Q: The target is riboflavin kinase from Actinopteri, with this sequence: SEVQGMKNLPYFCRGEVIRGFGRGSKELGIPTANFPDSVVDNLPADICTGIYYGWACVGNGDVHKMVMSIGWNPYYKNTKKSMEAHIIHTYKEDFYGEMLSIVIVGYIRPEKSFDSLDALIAAIHSDIEEAQKRLDLPDCRKLREDNFFRTSANQIMNGH

The starting minibinder has this sequence: LEELKRKMIKRVAEEPLFPYQELRRALARFIEEAKTEEELKELIERLAKYVKQFRERWNEFTQ

Co-folded model of the target and the binder:
């Protein structure tokens, strides 16, 4: 398998998307979904903070590529961790309150201390490109079709 | 200066410009390290430029 994982990857989970701190982000057009604390608290211990890639499905919609940040919010240091999915798809409307189903497929990198905003932004773009490349690999694409996601979509049981 | 920094840090924590808590932590650190309001203004302007560029690249990624 080309899927490189921490011990509990691929990891499947689902939860209701909570309200984010998002007025500016909606205007900037970058879709972000946060899981509730109950989902975050149930993460296996060996899925540590860092940047991950995987697949995400909002409600009964299509399955899309995602990048996930697992980390600590700076305002609530050491008291609140978050799982924040950035779904590589353009949504016309908010989707918090919808069910979010995901599989975390692989690990990209640990969080880093950056000396400049330029370096940080370059790393983020590199992460997104890496995620897209890895998710196009056959073993990763297979996870997009996992039965976990197949609740109401067309079934391609003997697909073409 | 310090009240402006506090307001900016709170806003950064509440507005996910990107999908990463790492970005929010780095921005908070850069805000704390700024020594003048001009440095804060430059940080804001630079961030706004990158958000615009990121959104344009994002549209390309979703094609």
């Amino acid at each position: 398998s080309e899927v490189q994982g921490m011990k509990n990857l691929p990891y499947f989970c689902r939860g209701e998307v909570i309200r984010g701190f998002g007025r500016g982000s909606k205007e900037l057009g970058i879709p972000t979904a946060n899981f509730p604390d109950s989902v975050v608290d149930n993460l296996p211990a060996d899925i540590c903070t860092g940047i991950y890639y995987g697949w995400a499905c909002v409600g009964n919609g299509d399955v899309h590529k995602m990048v996930m940040s697992i980390g600590w919010n700076p305002y609530y240091k050491n008291t609140k961790k978050s799982m924040e999915a950035h779904i590589i798809h353009t949504y016309k409307e908010d989707f918090y309150g919808e069910m979010l189903s995901i599989v975390i497929v692989g690990y990209i990198r640990p969080e880093k201390s950056f000396d400049s905003l330029d370096a940080l932004i370059a790393a983020i773009h590199s992460d997104i490109e890496e995620a897209q490349k890895r998710l196009d690999l056959p073993d990763c694409r297979k996870l997009r079709e996992d039965n976990f996601f197949r609740t109401s979509a067309n079934q391609i049981m003997n697909g073409h | 200066l310090e009240e402006l920094k506090r307001k900016m840090i709170k806003r950064v924590a509440e507005e996910p410009l990107f999908p990463y808590q790492e970005l929010r932590r780095a921005l908070a650190r850069f805000i704390e390290e700024a020594k003048t309001e001009e440095e804060l203004k430059e940080l804001i302007e630079r961030l706004a430029k990158y958000v615009k560029q990121f959104r344009e690249r994002w549209n390309e990624f979703t094609q």

A: All structures and binding outcomes discussed here are computed rather than measured.

Q: What does Q21L do to the starting design?

A: Predicted affinity stays about the same, so the start remains the reference, the design to beat. In the binder's second helix, Gln21 lies against target Gly71, Trp72 and Asn73 and hydrogen-bonds to Ser82. Leucine gives up that bond but rests on target Ser69, Gly71, Ser82 and Glu84, apparently an even trade.

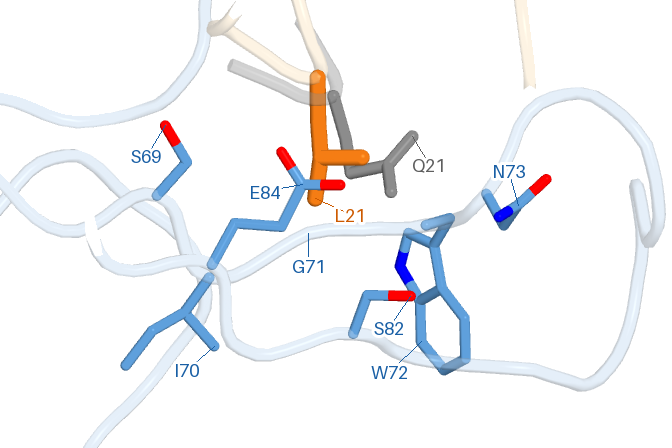
Q21L beside target Gly71, Trp72 and Ser82, with the old side chain gray, the new one orange and target residues blue. Here and below, any dashes link polar atoms that lie close in one sampled model; the text goes by what most predictions agree on, which may be fewer bonds.

Q: And W58Y, in the fourth helix?

A: Binding is predicted to be essentially unchanged, and the reference keeps Trp58. The tryptophan covers target Pro31, His86, Ile87, Ile88 and Ile128. The smaller tyrosine retains the last two and adds target Ile30, suggesting that either aromatic ring suits this largely hydrophobic patch.

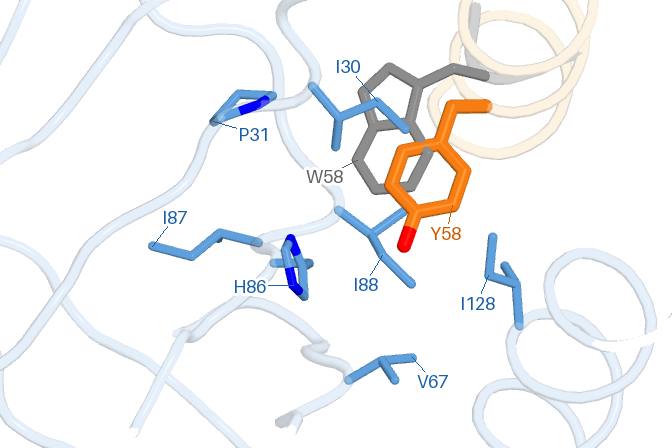
W58Y among target Ile30, His86, Ile88 and Ile128.

Q: How does P19M fare?

A: It is predicted to boost binding, and this candidate becomes the reference. Pro19, in the loop between the binder's first two helices, contacts target His86. Methionine also reaches target Ile30 and Ile124, so its longer, flexible side chain probably buries more hydrophobic surface. The binder shifts as well, and its Tyr20 backbone gains a hydrogen bond to target Glu84.

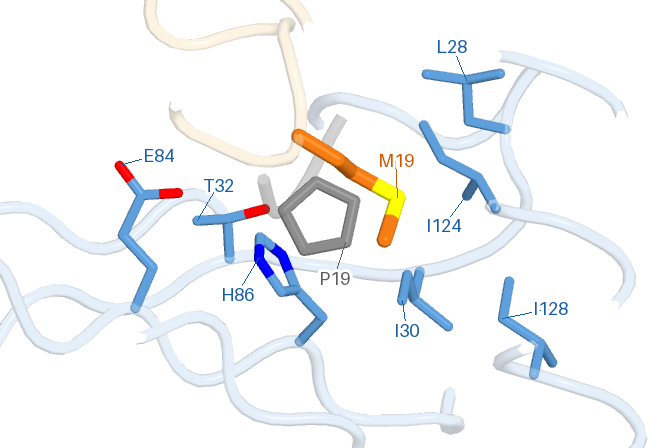
P19M with target Ile30, His86 and Ile124.

Q: What about A13F/A26N, in the first and second helices?

A: Predicted affinity increases, and both substitutions enter the reference. Ala13 touches target Tyr75 and makes a backbone hydrogen bond to Asn73; Phe13 lies against both, its backbone bonding to target Tyr76. Ala26 only grazes target Leu120, whereas Asn26 settles against Phe114 and Leu120 and hydrogen-bonds to the target backbone at Lys112 and Phe114. An amide suits exposed backbone, but the binder also moves, and neither substitution can take sole credit.

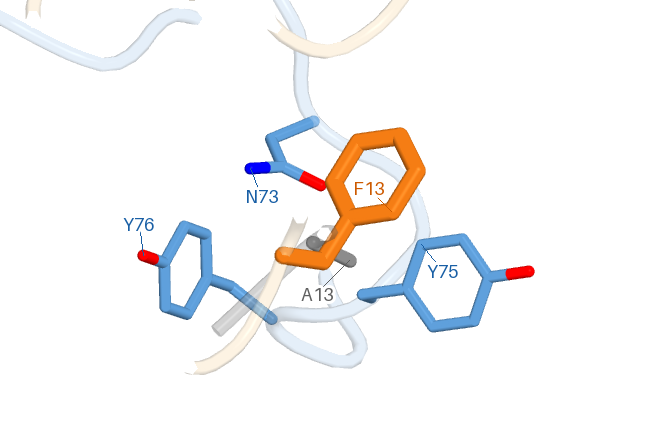
A13F near target Asn73, Tyr75 and Tyr76.

Q: What happens with R29P/F54I?

A: This candidate is predicted to bind more weakly and is set aside. Binder Arg29 hydrogen-bonds to the backbone of target Phe114; proline loses that contact and may distort the second helix. In the fourth helix, Ile54 keeps phenylalanine's contacts with target Ile30, Ile124 and His125 but falls short of Ile128. Either substitution could be responsible.

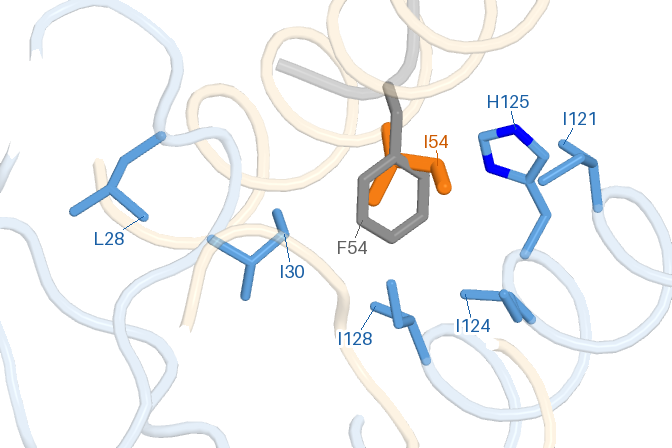
F54I against target Ile30, Ile124, His125 and Ile128.

Q: How does E22D/L23Y/R46H compare?

A: It is expected to reduce affinity, so the reference stands. In the second helix, Asp22 keeps glutamate's salt bridge with target Arg109, but loses Phe114 and Leu120 and sits close to the like charge of Glu111. Tyr23 touches target Leu120 and Ile124, as leucine does. In the third helix, His46 replaces a salt bridge to target Asp118 with a hydrogen bond and contacts Leu117. Less favorable electrostatics is a plausible cause.

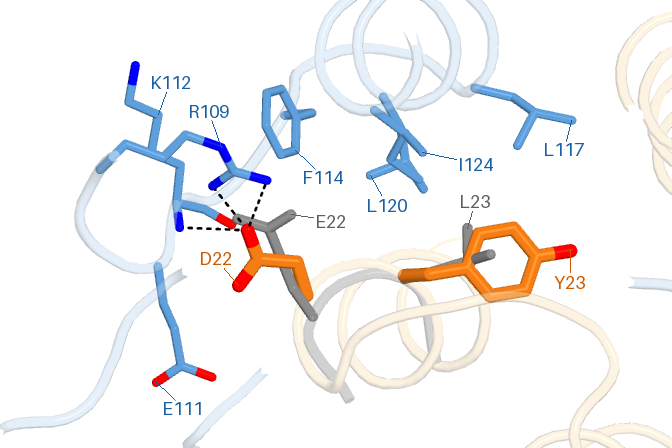
E22D/L23Y with target Arg109, Glu111, Leu120 and Ile124.

Q: And L17P/E22F?

A: Predicted affinity decreases, and neither is kept. The binder's loop position 17 hardly meets the target with either residue. Phe22 rests on target Ile51 and Phe114, but cannot reproduce glutamate's bonds to Arg109 and the Lys112 backbone. Binder Tyr20 also loses its hydrogen bond to target Asp127, so the ring may be disturbing its neighbors.

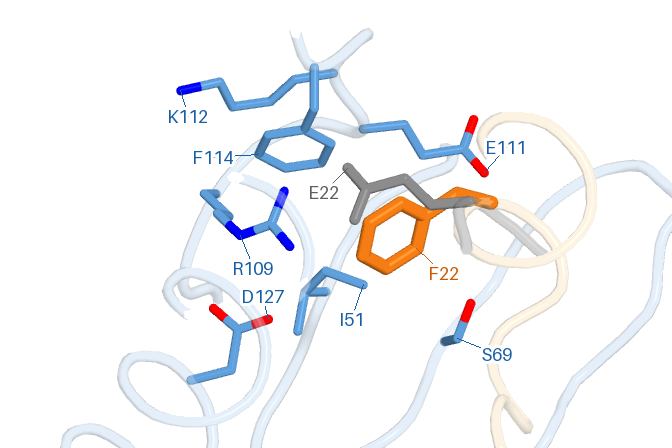
E22F among target Ile51, Arg109, Phe114 and Asp127.

Q: What comes of P16Q/L23G/L27V?

A: The combination is expected to enhance affinity and becomes the reference. In the loop, Pro16 leans on target Phe21, while Gln16 touches target Arg19 and hydrogen-bonds to Asn34 and Glu84. Gly23 gives up most of leucine's contact with target Leu120 and Ile124, but binder Phe18 now reaches both, perhaps using the vacated room. Position 27 in the second helix stays marginal. The new bonds or the repacking could explain the gain.

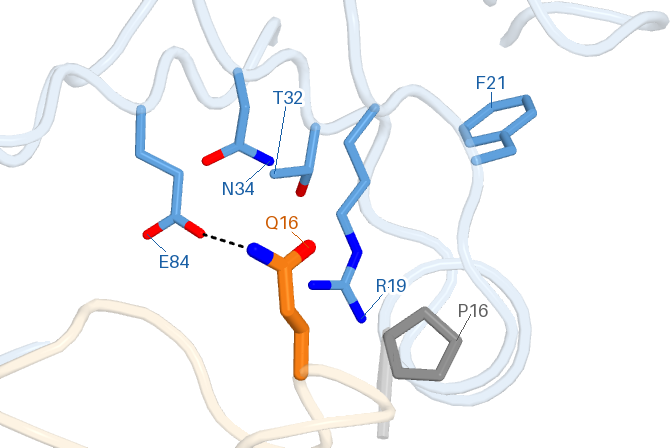
P16Q beside target Arg19, Phe21, Asn34 and Glu84.

Q: What is the effect of R25H/F30N/R55K?

A: Predicted affinity decreases sharply, and the candidate is dropped. In the second helix, His25 trades a salt bridge with target Glu111 for contact with Pro74. Binder Phe30 spans target Asp115, Ser116 and Leu117, whereas asparagine only brushes Leu117. In the fourth helix, Lys55 bonds to the target backbone at Lys26 instead of Glu27 and leaves Leu28 for Gly29. Losing the aromatic cover may matter, though the effects are not separated here.

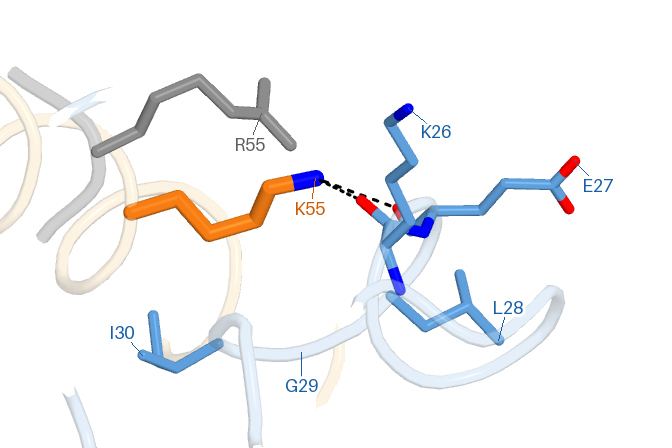
R55K along target Lys26, Glu27, Leu28 and Gly29.

Q: What does E14A do?

A: Little change in affinity is expected, and the reference retains Glu14. This first-helix residue hydrogen-bonds through its backbone to target Arg19, which alanine only skims. That bond appears to contribute little.

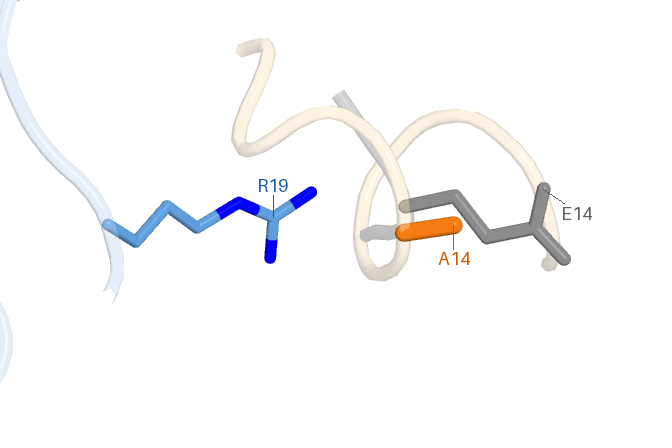
E14A next to target Arg19.

Q: And Q16Y?

A: Predicted binding holds level, and Gln16 stays. Tyrosine finds no lasting contact, losing target Arg19 and the hydrogen bonds to Asn34 and Glu84. Those bonds may be dispensable, or offset by new contacts, such as binder Phe18 with target Ile30 and the binder's Gln21 backbone with target Glu84.

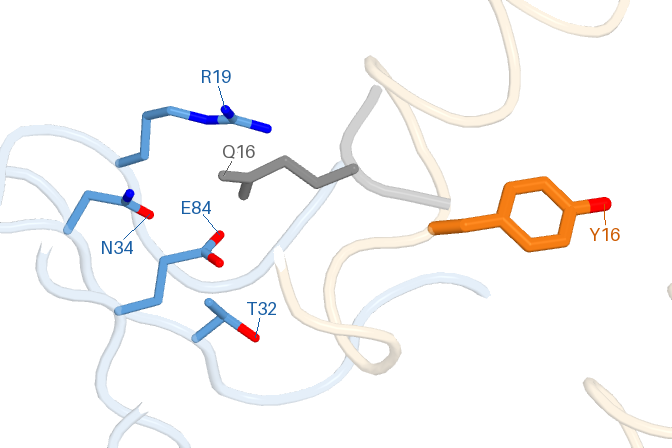
Q16Y with target Arg19, Asn34 and Glu84.

Q: How about R25S?

A: The candidate is predicted to bind about as tightly as the reference, which keeps Arg25. Serine loses the salt bridge to target Glu111 and scarcely reaches Pro74, while binder Tyr20 adds contacts with target Glu84 and Asp127. Losing this bridge therefore seems insufficient to explain R25H/F30N/R55K.

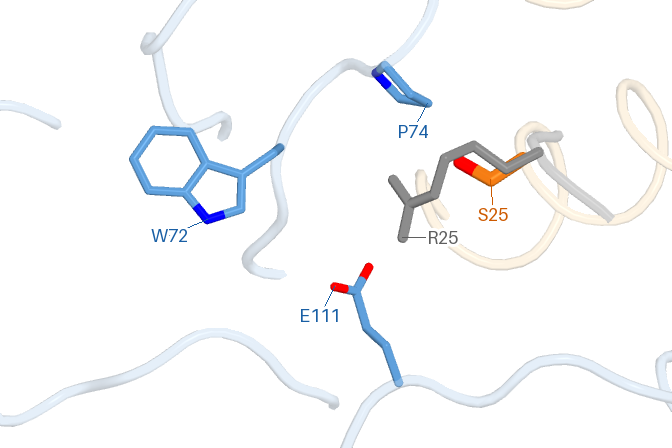
R25S near target Trp72, Pro74 and Glu111.

Q: Where does F13Y/E22L/Y50E land?

A: It is predicted to diminish binding greatly and is not carried forward. Binder position 13 goes from a faint touch on target Arg19 to no stable contact. Leu22 lies against target Glu111 and Lys112 without glutamate's polar bonds. In the third helix, Glu50 still meets target Ile121, but puts a charge where an aromatic ring covers a hydrophobic side chain. That mismatch may be costly, although it is not tested alone.

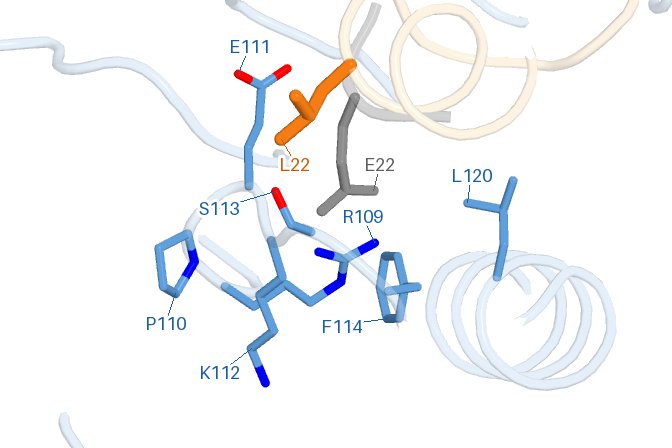
E22L beside target Arg109, Glu111 and Lys112.

Q: What about M19L/R57W?

A: Predicted affinity barely moves, so the reference is unchanged. Met19 touches target Val67, His86, Ile124 and Ile128, of which leucine keeps only Ile124. In the fourth helix, Trp57 loses arginine's contact with target His125 and its salt bridge to Glu129. The binder shifts and its Phe54 loses contacts too. The contacts do not explain why all this is tolerated.

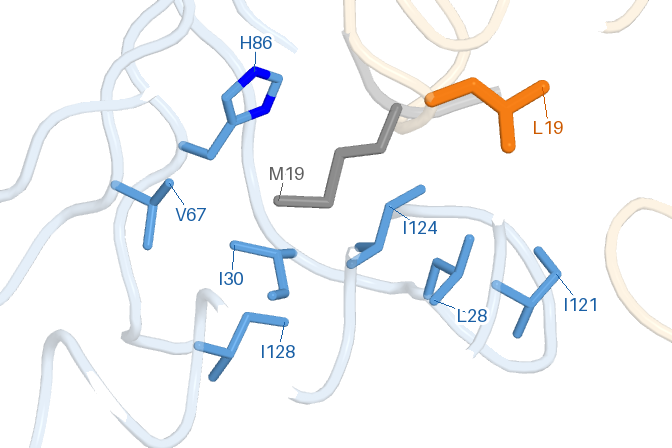
M19L among target Val67, His86, Ile124 and Ile128.

Q: What does F30T do by itself?

A: It is expected to reduce affinity, and Phe30 stays. The ring lies across target Asp115, Ser116 and Leu117, while the short threonine just grazes Leu117. As the only substitution here, it suggests that this stretch of the target favors a broad hydrophobic side chain.

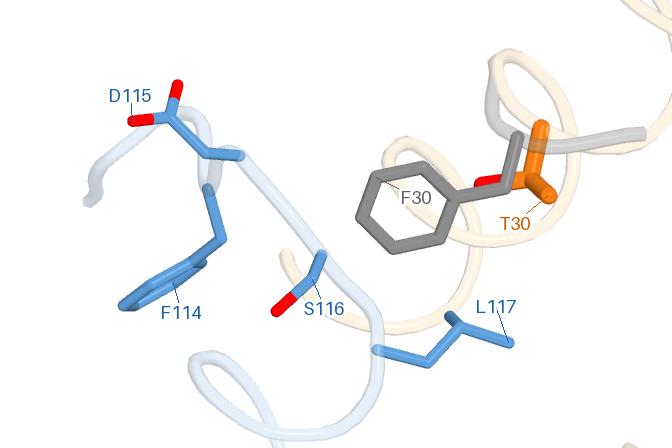
F30T against target Asp115, Ser116 and Leu117.

Q: And the pair M19W/F30T?

A: This candidate is predicted to bind far more weakly and is discarded. Thr30 again loses the ring's contacts, but the drop exceeds that of F30T alone, implicating Trp19 in this setting. Compared with methionine, it exchanges target Val67 for Ile30 while keeping His86, Ile124 and Ile128. Its bulk may displace binder Glu22, which loses its bond to the target's Lys112 backbone and approaches the like charge of Glu111.

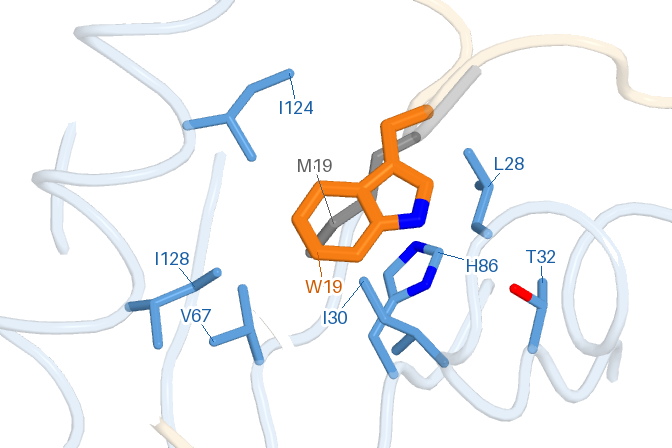
M19W with target Ile30, Val67, His86 and Ile124.

Q: How does Y20Q/E22H fare?

A: Predicted affinity decreases, leaving the reference in place. The binder's loop residue Tyr20 nestles among target Ile51, Val67, Ser69, His86 and Ile124 and hydrogen-bonds to Asp127. Glutamine keeps that bond and adds one to target Arg109, but loses Val67, His86 and Ile124. His22 turns the salt bridge with target Arg109 into a hydrogen bond. Polar bonds may be a poor replacement for the buried ring, though either substitution could contribute.

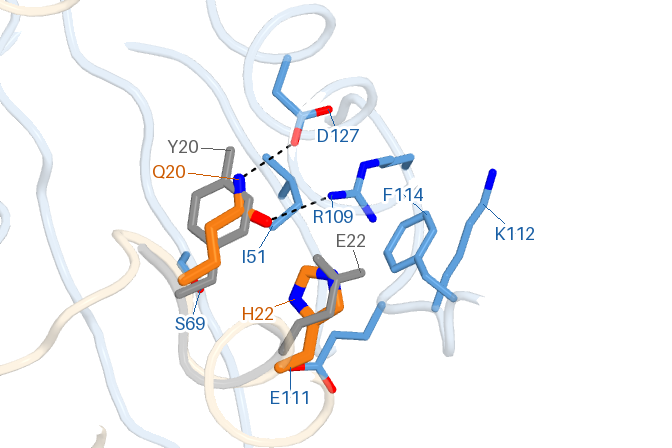
Y20Q/E22H among target Ile51, Ser69, Arg109 and Asp127.

Q: What happens with E22K?

A: The candidate is predicted to bind more tightly and becomes the reference. Lys22 gives up the salt bridge with target Arg109, lies along Glu111 and Lys112, and hydrogen-bonds to Glu111 through its own backbone. The binder shifts, bringing its Gln16, Phe18 and Gln21 onto target Phe21, Leu28 and Gly71, respectively, while its Arg25 loses the bridge to Glu111. Removing a negative charge beside target Glu111 may help, as may the new fit.

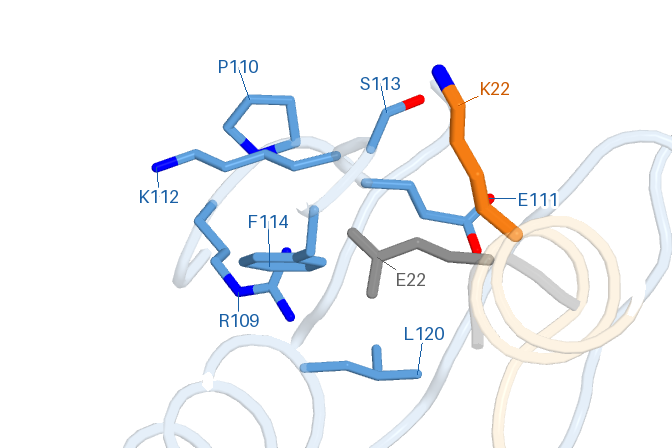
E22K beside target Arg109, Glu111 and Lys112.

Q: And K52P?

A: No appreciable change in binding is predicted, and Lys52 is kept. At the start of the binder's fourth helix, lysine only skims target Gly24 and Ser25, and proline likewise skims target Lys26. Proline is often tolerated at the beginning of a helix, which may apply here.

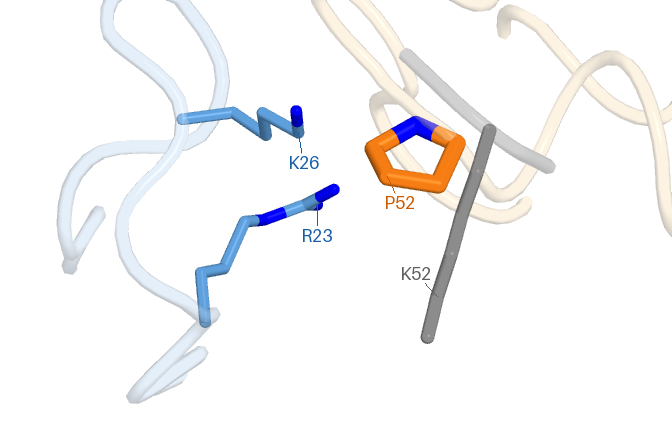
K52P near target Arg23 and Lys26.

Q: Which candidate is best overall?

A: The one carrying A13F/P16Q/P19M/E22K/L23G/A26N/L27V. It is predicted to bind far more tightly than the start, with a confidently modelled interface. Its sequence is: LEELKRKMIKRVFEEQLFMYQKGRRNVARFIEEAKTEEELKELIERLAKYVKQFRERWNEFTQ

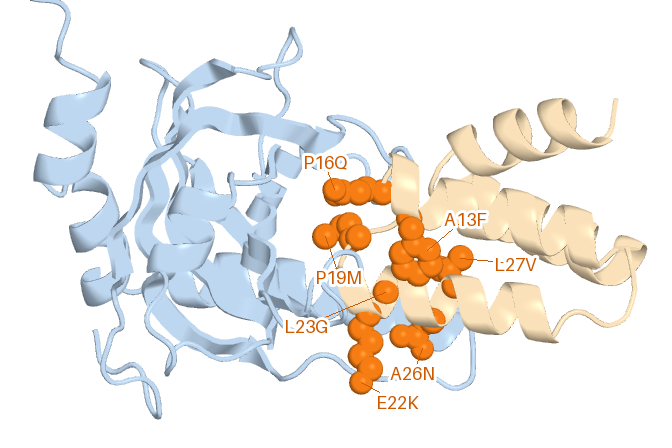
The final complex, with the target pale blue, the binder pale orange and side chains that differ from the start as orange spheres.

Q: What does this target want from a binder?

A: The predictions favor a hydrophobic binder loop, with Phe18, Met19 and Tyr20 gathered around target Ile124 and the tyrosine bonding to target Asp127. At binder position 19, methionine beats proline and leucine appears tolerated. Position 30 favors phenylalanine across target Asp115 to Leu117, and position 22 favors lysine over glutamate beside target Glu111.

With less direct support, they favor binder Asn26 bonding to the target backbone, a small residue at 23 leaving room for Phe18, and Tyr50 against target Ile121. Binder positions 14, 16, 21, 25, 52 and 58 each tolerate the single substitution tried.

They disfavor shrinking Phe30, especially alongside tryptophan at 19. Glutamine at 20, proline at 29 and glutamate at 50 are also suspect, though seen only in combinations. Overall, well-fitted hydrophobic side chains seem to matter more to predicted affinity than individual salt bridges, which binder positions 22, 25 and 57 can each give up without a net penalty.